User: A largely greasy surface with an exposed strand edge asks a binder both to cover nonpolar side chains and to satisfy backbone hydrogen bonds. That is the problem posed by this site on an NADH:ubiquinone oxidoreductase 30kDa subunit domain-containing protein from Bacteroidota.

The target sequence is MNKEELKIRLGELFPAAAFEEGGEWTTVTIDAAEWEGFAREIRWAEGLAFDYLFCVTAVDWRTHFTMVYHLTSTLHRHTLVVKVKLDHEQPVIRTVSDIWRTAEFHEREAFDLMGVVFTGHPDLRRLFMTDDWKGWPLRKDYEDPVNMIKL

The starting minibinder, 91 residues long, is MIRTFLGLDKDGNWFVETKNFPDNLSEKEMIEIVKKTIKEVFPDIEIVAILDSDEDDLSKFSKEDLEFLRENGDDVEKVVKFLEKKKKKRQ

Predicted starting complex, target first:
């Protein structure tokens, strides 16, 4: 499908989806609660078949997080950008590592550096920090507790 | 090969992007792909570090190394320099 056809098809399937104007690729914002259902539909539905997750980005805006997923169909050669806003205090989203296996690595990096929690992830561990480490060092709101600063 | 990119926009907002690349790309070629990919979402980014997400990870950091990151986590320049030094030692 071309960009306009993809927007129409996804808008019919997901009426609450918010589409951006312009840009090279169809870009859509989905609520975190709808993400799992949306991800499964775009992966398996005839004519969509987004079988390749090629980029995962986590952005810390200080007021919220945005997860950005870049997907393509190797069959239909169309690309989709999905944005999901997360609450900054409780940044929780369903893993898609059972839909796209490469997401397992992508999600662990976002968890380790930004503290985004992927529910249902098979091996969500800190690649950069030990289990006893508190906080996420690259988050803008990361604060060293008073007892940690004096050493 | 999987690589993780750390970057900043012009307002100092952090992003973390993980991407799978063909094995024959140079680091400069990968940076250009990442900039092009993210430009549609976040213009004017600066890539500050590249991490190997496959086998070149930070799980082998000593307690002293983790203490450095904890103490300096809000200092972007120190974190970047530290991560680059750890990457170099693996070569």
């Amino acid at each position: 499908m071309n960009k306009e056809e993809l927007k129409i098809r996804l808008g019919e399937l997901f009426p609450a989806a918010a589409f951006e104007e312009g840009g090279e690729w169809t870009t859509v914002t989905i609520d975190a609660a709808e993400w799992e259902g949306f991800a499964r539909e775009i992966r398996w539905a005839e004519g969509l078949a987004f079988d390749y997750l090629f980029c995962v980005t986590a952005v810390d805006w200080r007021t919220h997080f945005t997860m950005v997923y870049h997907l393509t169909s190797t069959l239909h050669r169309h690309t989709l950008v999905v944005k999901v806003k997360l609450d900054h205090e409780q940044p929780v989203i369903r893993t898609v590592s059972d839909i796209w296996r490469t997401a397992e690595f992508h999600e662990r990096e976002a968890f380790d550096l930004m503290g985004v929690v992927f529910t249902g992830h098979p091996d969500l561990r800190r690649l950069f920090m030990t289990d006893d480490w508190k906080g996420w060092p690259l988050r803008k709101d990361y604060e060293d507790p008073v007892n940690m600063i004096k050493l | 090969m999987i690589r993780t990119f750390l970057g900043l926009d012009k307002d100092g907002n952090w992003f973390v992007e993980t991407k799978n690349f063909p094995d024959n790309l140079s680091e400069k070629e990968m940076i250009e792909i990442v900039k092009k990919t993210i430009k549609e979402v976040f213009p004017d980014i600066e890539i500050v570090a590249i991490l190997d997400s496959d086998e070149d990870d930070l799980s082998k950091f000593s307690k002293e190394d983790l203490e450095f990151l904890r103490e300096n986590g809000d200092d972007v320049e120190k974190v970047v320099k530290f991560l680059e030094k750890k990457k170099k030692k693996r070569q």

How do they fit together?

Expert: All structures and binding effects here are computed predictions, not measurements. The binder's second strand pairs with the target's, joining the backbones of binder W14, V16 and T18 to target D60, A58 and V56. Binder V16 also rests against target L113 and M114, while binder F15 and F42 cover target V59.

User: In the binder's second helix, R70 only grazes target Y142 and D144. What does R70M do?

Expert: The mutant is less likely to bind, by the model, and cannot be placed on the target with confidence. Methionine removes a positive charge near target D144, but so faint a contact hardly explains the result. The starting design remains the parent sequence.

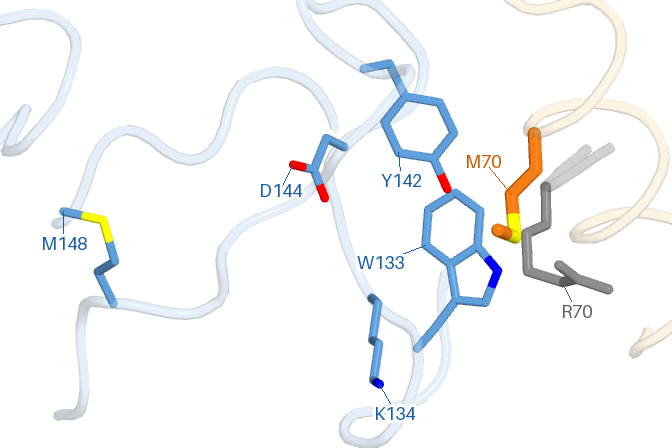
R70M near target W133, Y142 and D144, with the old side chain gray, the new one orange and target residues blue. The close-ups each come from a single predicted structure, whose polar contacts are dashed; a bond that most other predictions lack is treated as absent in the text.

User: Binder E17, on the pairing strand, lies against target C55 and T57 and hydrogen-bonds to T57. How does E17H fare?

Expert: Predicted binding is improved, and E17H enters the parent sequence. Histidine keeps the C55 contact and the T57 hydrogen bond, while binder F15 now reaches target W61. A mostly neutral ring probably costs less to bury than a carboxylate.

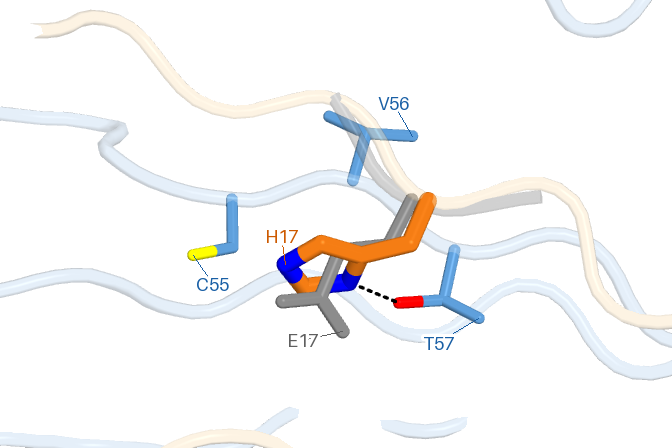
E17H beside target C55, V56 and T57.

User: What about L51F? That leucine, in the binder's third strand, touches target F128.

Expert: The modelled interaction is about as strong as before, so L51 stays. The binder shifts, and the new phenylalanine finds no lasting partner. Giving up this contact appears to cost little, though a new hydrogen bond from binder D11's backbone to target R62 may compensate.

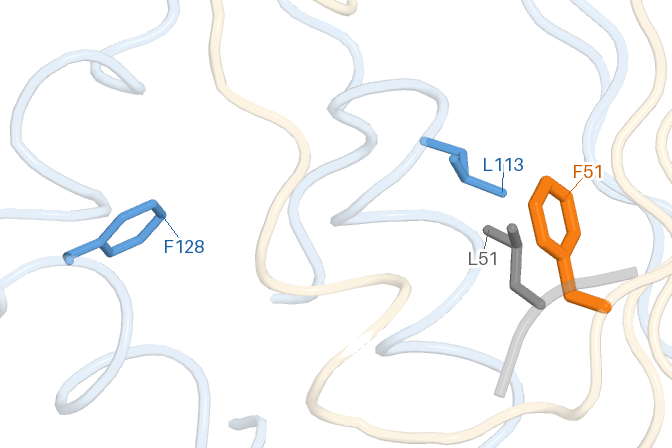
L51F with target L113 and F128.

User: On the pairing strand, binder W14 leans on target L138 and binder K19 on target C55. What comes of W14K/K19F?

Expert: Predicted binding is essentially unchanged, and neither mutation is kept. Each replacement touches the same partner as before, and binder K36 gains a salt bridge to target E24. Lysine's hydrocarbon stem may partly stand in for tryptophan, although opposing effects could also be cancelling.

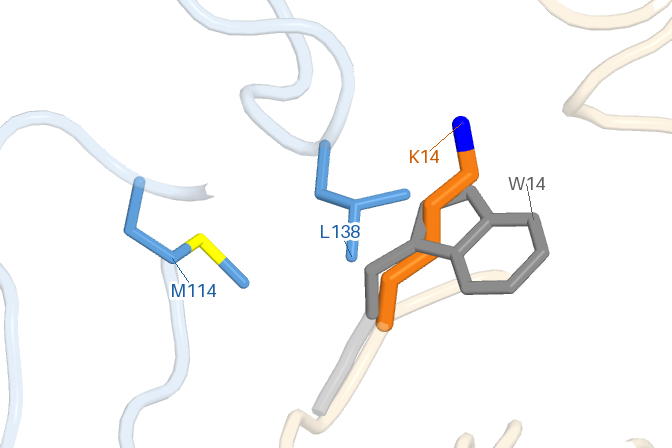
W14K with target M114 and L138.

User: Binder R70 just brushes target Y142 in the parent sequence. And R70P?

Expert: That is expected to reduce affinity, so arginine stays. Proline makes no persistent contact, the binder moves, and binder T18 loses a hydrogen bond to the backbone of target V56. Proline could distort the helix, but methionine's setback suggests that losing arginine matters too.

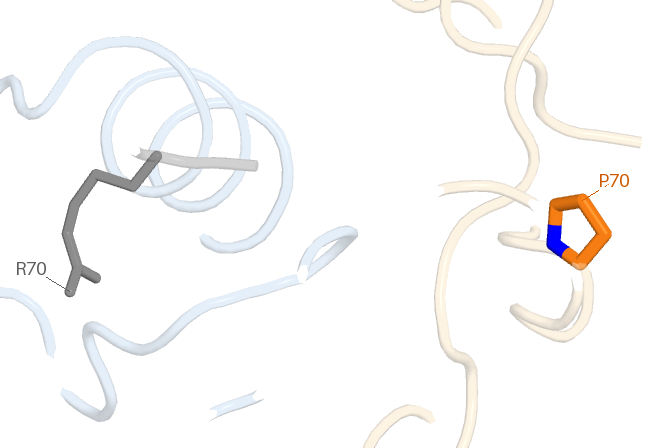
R70P, with the old binder laid onto the new pose and no target residue near enough to draw.

User: Binder N20, ending the pairing strand, lightly touches target Y52, F54, T102 and H106. Binder L66, in the second helix, sits against target W133. How does N20D/L66K do?

Expert: This mutant is predicted to bind better, and both mutations join the parent sequence. In a shifted pose, D20 forms a backbone hydrogen bond with target F54, while K66 only skims W133. Longer strand pairing is a plausible cause, but this comparison alone cannot divide the credit.

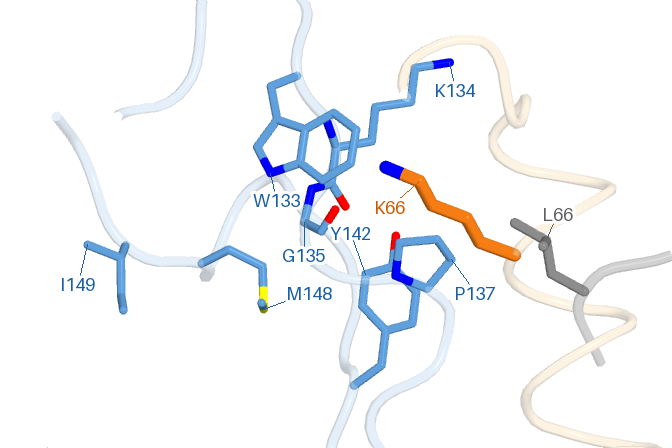
L66K near target W133, P137 and Y142.

User: Binder V16 pairs with target A58 and nestles against L113 and M114, while binder R70 now has no regular partner. What happens with V16I/R70E?

Expert: The modelled interaction gets weaker, and both mutations are dropped. The pose moves, yet isoleucine keeps valine's contacts and glutamate finds no partner, so the contacts offer no explanation. The extra methyl could crowd the interface, or losing arginine could again be responsible.

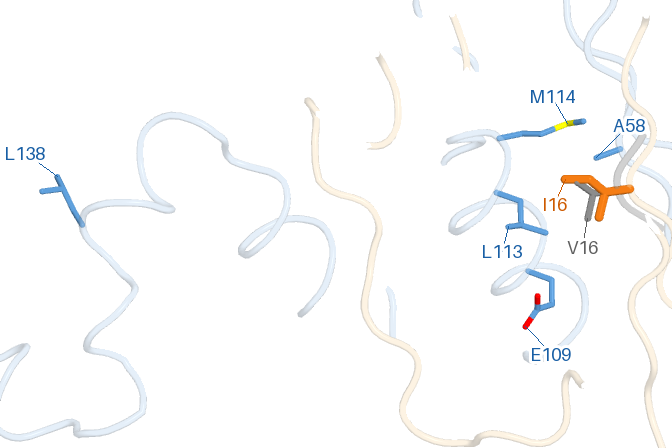
V16I among target A58, E109, L113, M114 and L138.

User: Binder loop residues F61 and S62 make no consistent target contact. Does F61V/S62N matter?

Expert: It makes no real difference to predicted affinity and is not carried forward. The binder shifts and its K19 meets target F54, but neither new residue engages the target, which probably explains the tolerance.

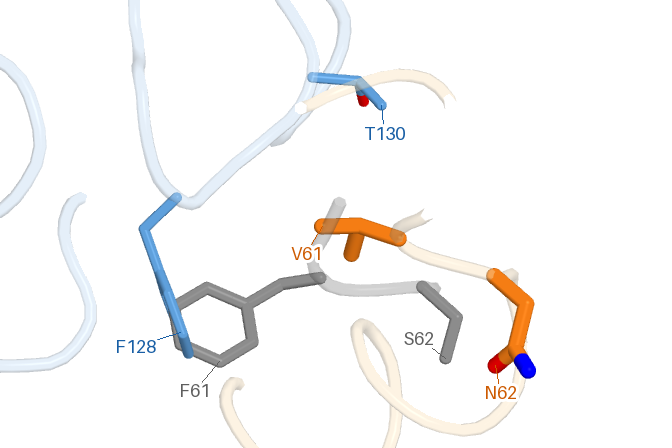
F61V/S62N near target F128 and T130, with the old binder laid onto the new pose.

User: Binder K66 scarcely reaches target W133. What if K66L restores the leucine?

Expert: The mutant is predicted to bind about equally well, so K66 stays. Leucine settles against target W133 and P137, and binder L51 touches target F128, without evident benefit. Because this mutant retains D20, it points to N20D as the likely source of the gain from N20D/L66K.

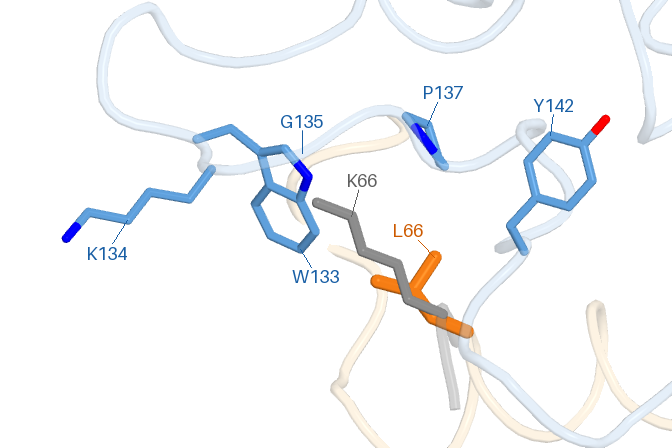
K66L beside target W133, G135 and P137.

User: Binder H17 touches target C55 and hydrogen-bonds to T57, and binder K66 has only that slight contact with target W133. What about H17K/K66P?

Expert: Predicted binding is sharply reduced, with no reliable placement of the binder, and the parent sequence stands. Lysine may bring a charge back to a sheltered spot on the strand, and proline may break the helix. Either or both could be to blame.

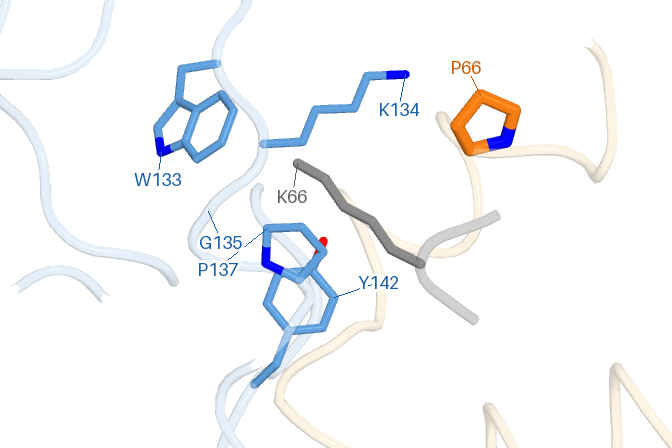
K66P near target W133, P137 and Y142, with the mutant laid onto the earlier design's pose.

User: In the current pose, binder K19 sits at the fringe of target F54, C55 and H106. What does K19R give?

Expert: It is expected to enhance affinity, and the parent sequence takes it on. Arginine lies against F54 and C55, and as the binder adjusts, its N13 hydrogen-bonds to target R62. The long side chain and flat guanidinium group may cover this patch more fully than lysine does.

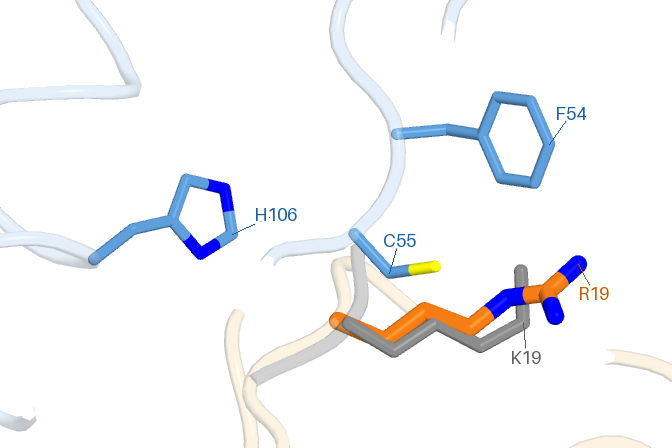
K19R with target F54, C55 and H106.

User: Binder S53, in a loop, contacts target F105. How does S53A turn out?

Expert: The model makes this mutant more likely to bind, and it becomes the parent sequence. Alanine itself has no stable contact, but the binder resettles. Its T18 meets F105, and its D20 hydrogen-bonds to target Y52 and regains backbone pairing with F54. Some hydrogen bonds go, including binder T4 to target E109 and binder N13 to target R62. The benefit seems indirect, perhaps from better seating at the strand's end.

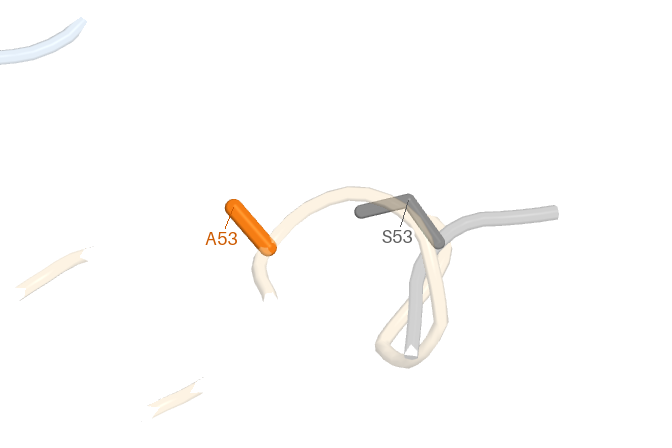
S53A, with the old binder laid onto the new pose and no target residue close enough to show.

User: Another binder loop residue, L58, rests on target F128. What is the effect of L58H?

Expert: It is predicted to bind worse, so leucine stays. Histidine makes only glancing contact with target D112, D123, R126 and L127. The pose changes, and binder D20 loses its hydrogen bonds to target Y52 and F54, although others form elsewhere. A polar ring is probably a poor match for the greasy surface nearby.

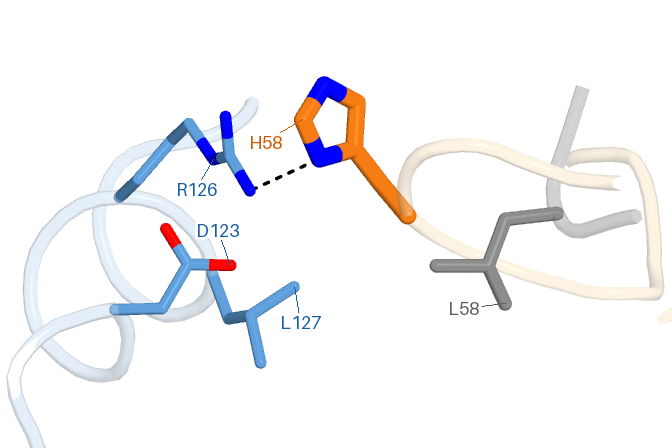
L58H near target D123, R126 and L127, with the old binder laid onto the new pose.

User: Binder I45, also in a loop, is just within reach of target W61. And I45V?

Expert: Predicted affinity holds about level, and the mutation is left behind. Valine makes fuller contact with W61, while binder F15 trades target T57 for W61. This looks like a reshuffling of similar nonpolar contacts.

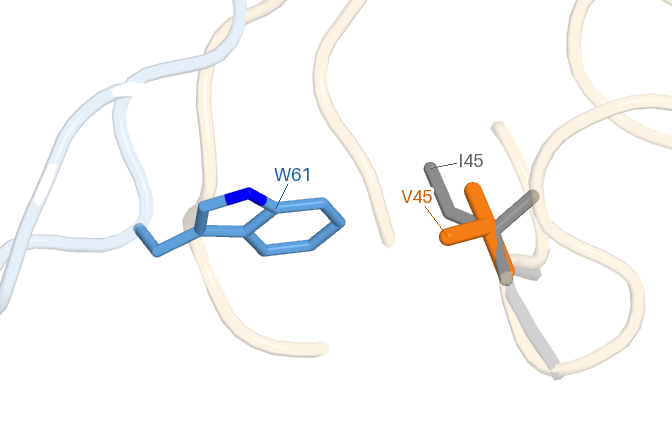
I45V next to target W61.

User: What of D54T, at a binder loop position with no settled target partner?

Expert: The modelled interaction gets neither stronger nor weaker, so D54 remains. Threonine also stays clear of the target, which may be why removing the charge matters little. A new contact between binder D74 and target K140 brings no apparent gain.

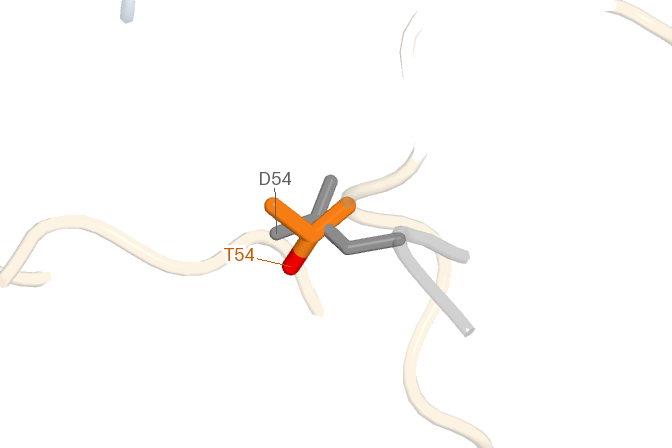
D54T, with no target residue near enough to draw.

User: Binder D11, in the loop before the pairing strand, grazes target R62, and binder L58 still rests on target F128. How does D11E/L58F compare?

Expert: Predicted binding is improved, and both mutations are kept. The backbone of E11 hydrogen-bonds to R62, and F58 lies against target L113 and P137, although binder D54 now sits near the like-charged target E109. A large nonpolar ring plausibly suits this patch better than histidine, but neither mutation is tested alone.

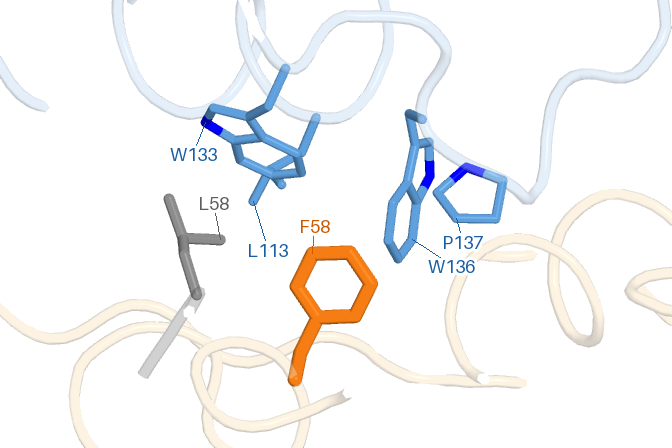
L58F among target L113, W133, W136 and P137.

User: Which design is best overall?

Expert: That last mutant, which carries D11E/E17H/K19R/N20D/S53A/L58F/L66K. It is predicted to bind far better than the starting design, with a confidently modelled interface.

Its sequence is MIRTFLGLDKEGNWFVHTRDFPDNLSEKEMIEIVKKTIKEVFPDIEIVAILDADEDDFSKFSKEDKEFLRENGDDVEKVVKFLEKKKKKRQ

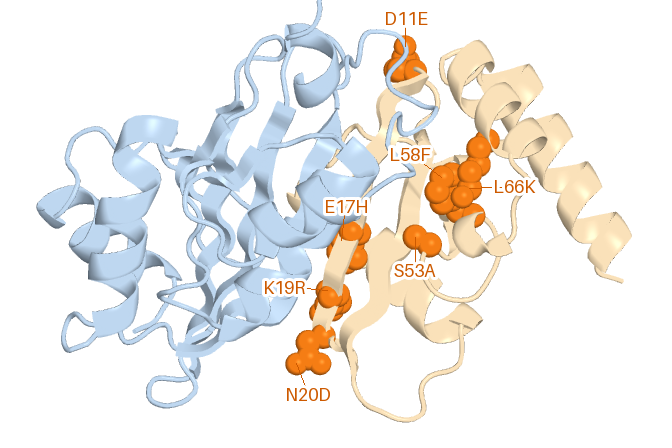
The whole final complex, with the target pale blue, the binder pale orange and side chains that differ from the start as orange spheres.

User: So what does this target want from a binder?

Expert: The predictions favor a strand whose backbone pairs with target D60, A58, V56 and F54, through binder positions 14, 16, 18 and 20. Along it, they favor histidine at 17 to hydrogen-bond with target T57, arginine at 19 over target F54 and C55, and aspartate at 20 beside target Y52.

Nonpolar side chains fill in around that strand. Binder F15 and F42 cover target V59, binder V16 meets target L113 and M114, and binder F58 lies on target L113 and P137. Alanine is preferred to serine at binder position 53. Binder R70 is worth keeping, as every mutant replacing it is predicted to bind worse, though the reason is unclear.

The predictions argue against histidine at 58 and proline in the second helix, and cast doubt on lysine at 17 and isoleucine at 16, each seen only alongside another mutation. Extra nonpolar contact from binder positions 45 and 66 brings no expected benefit.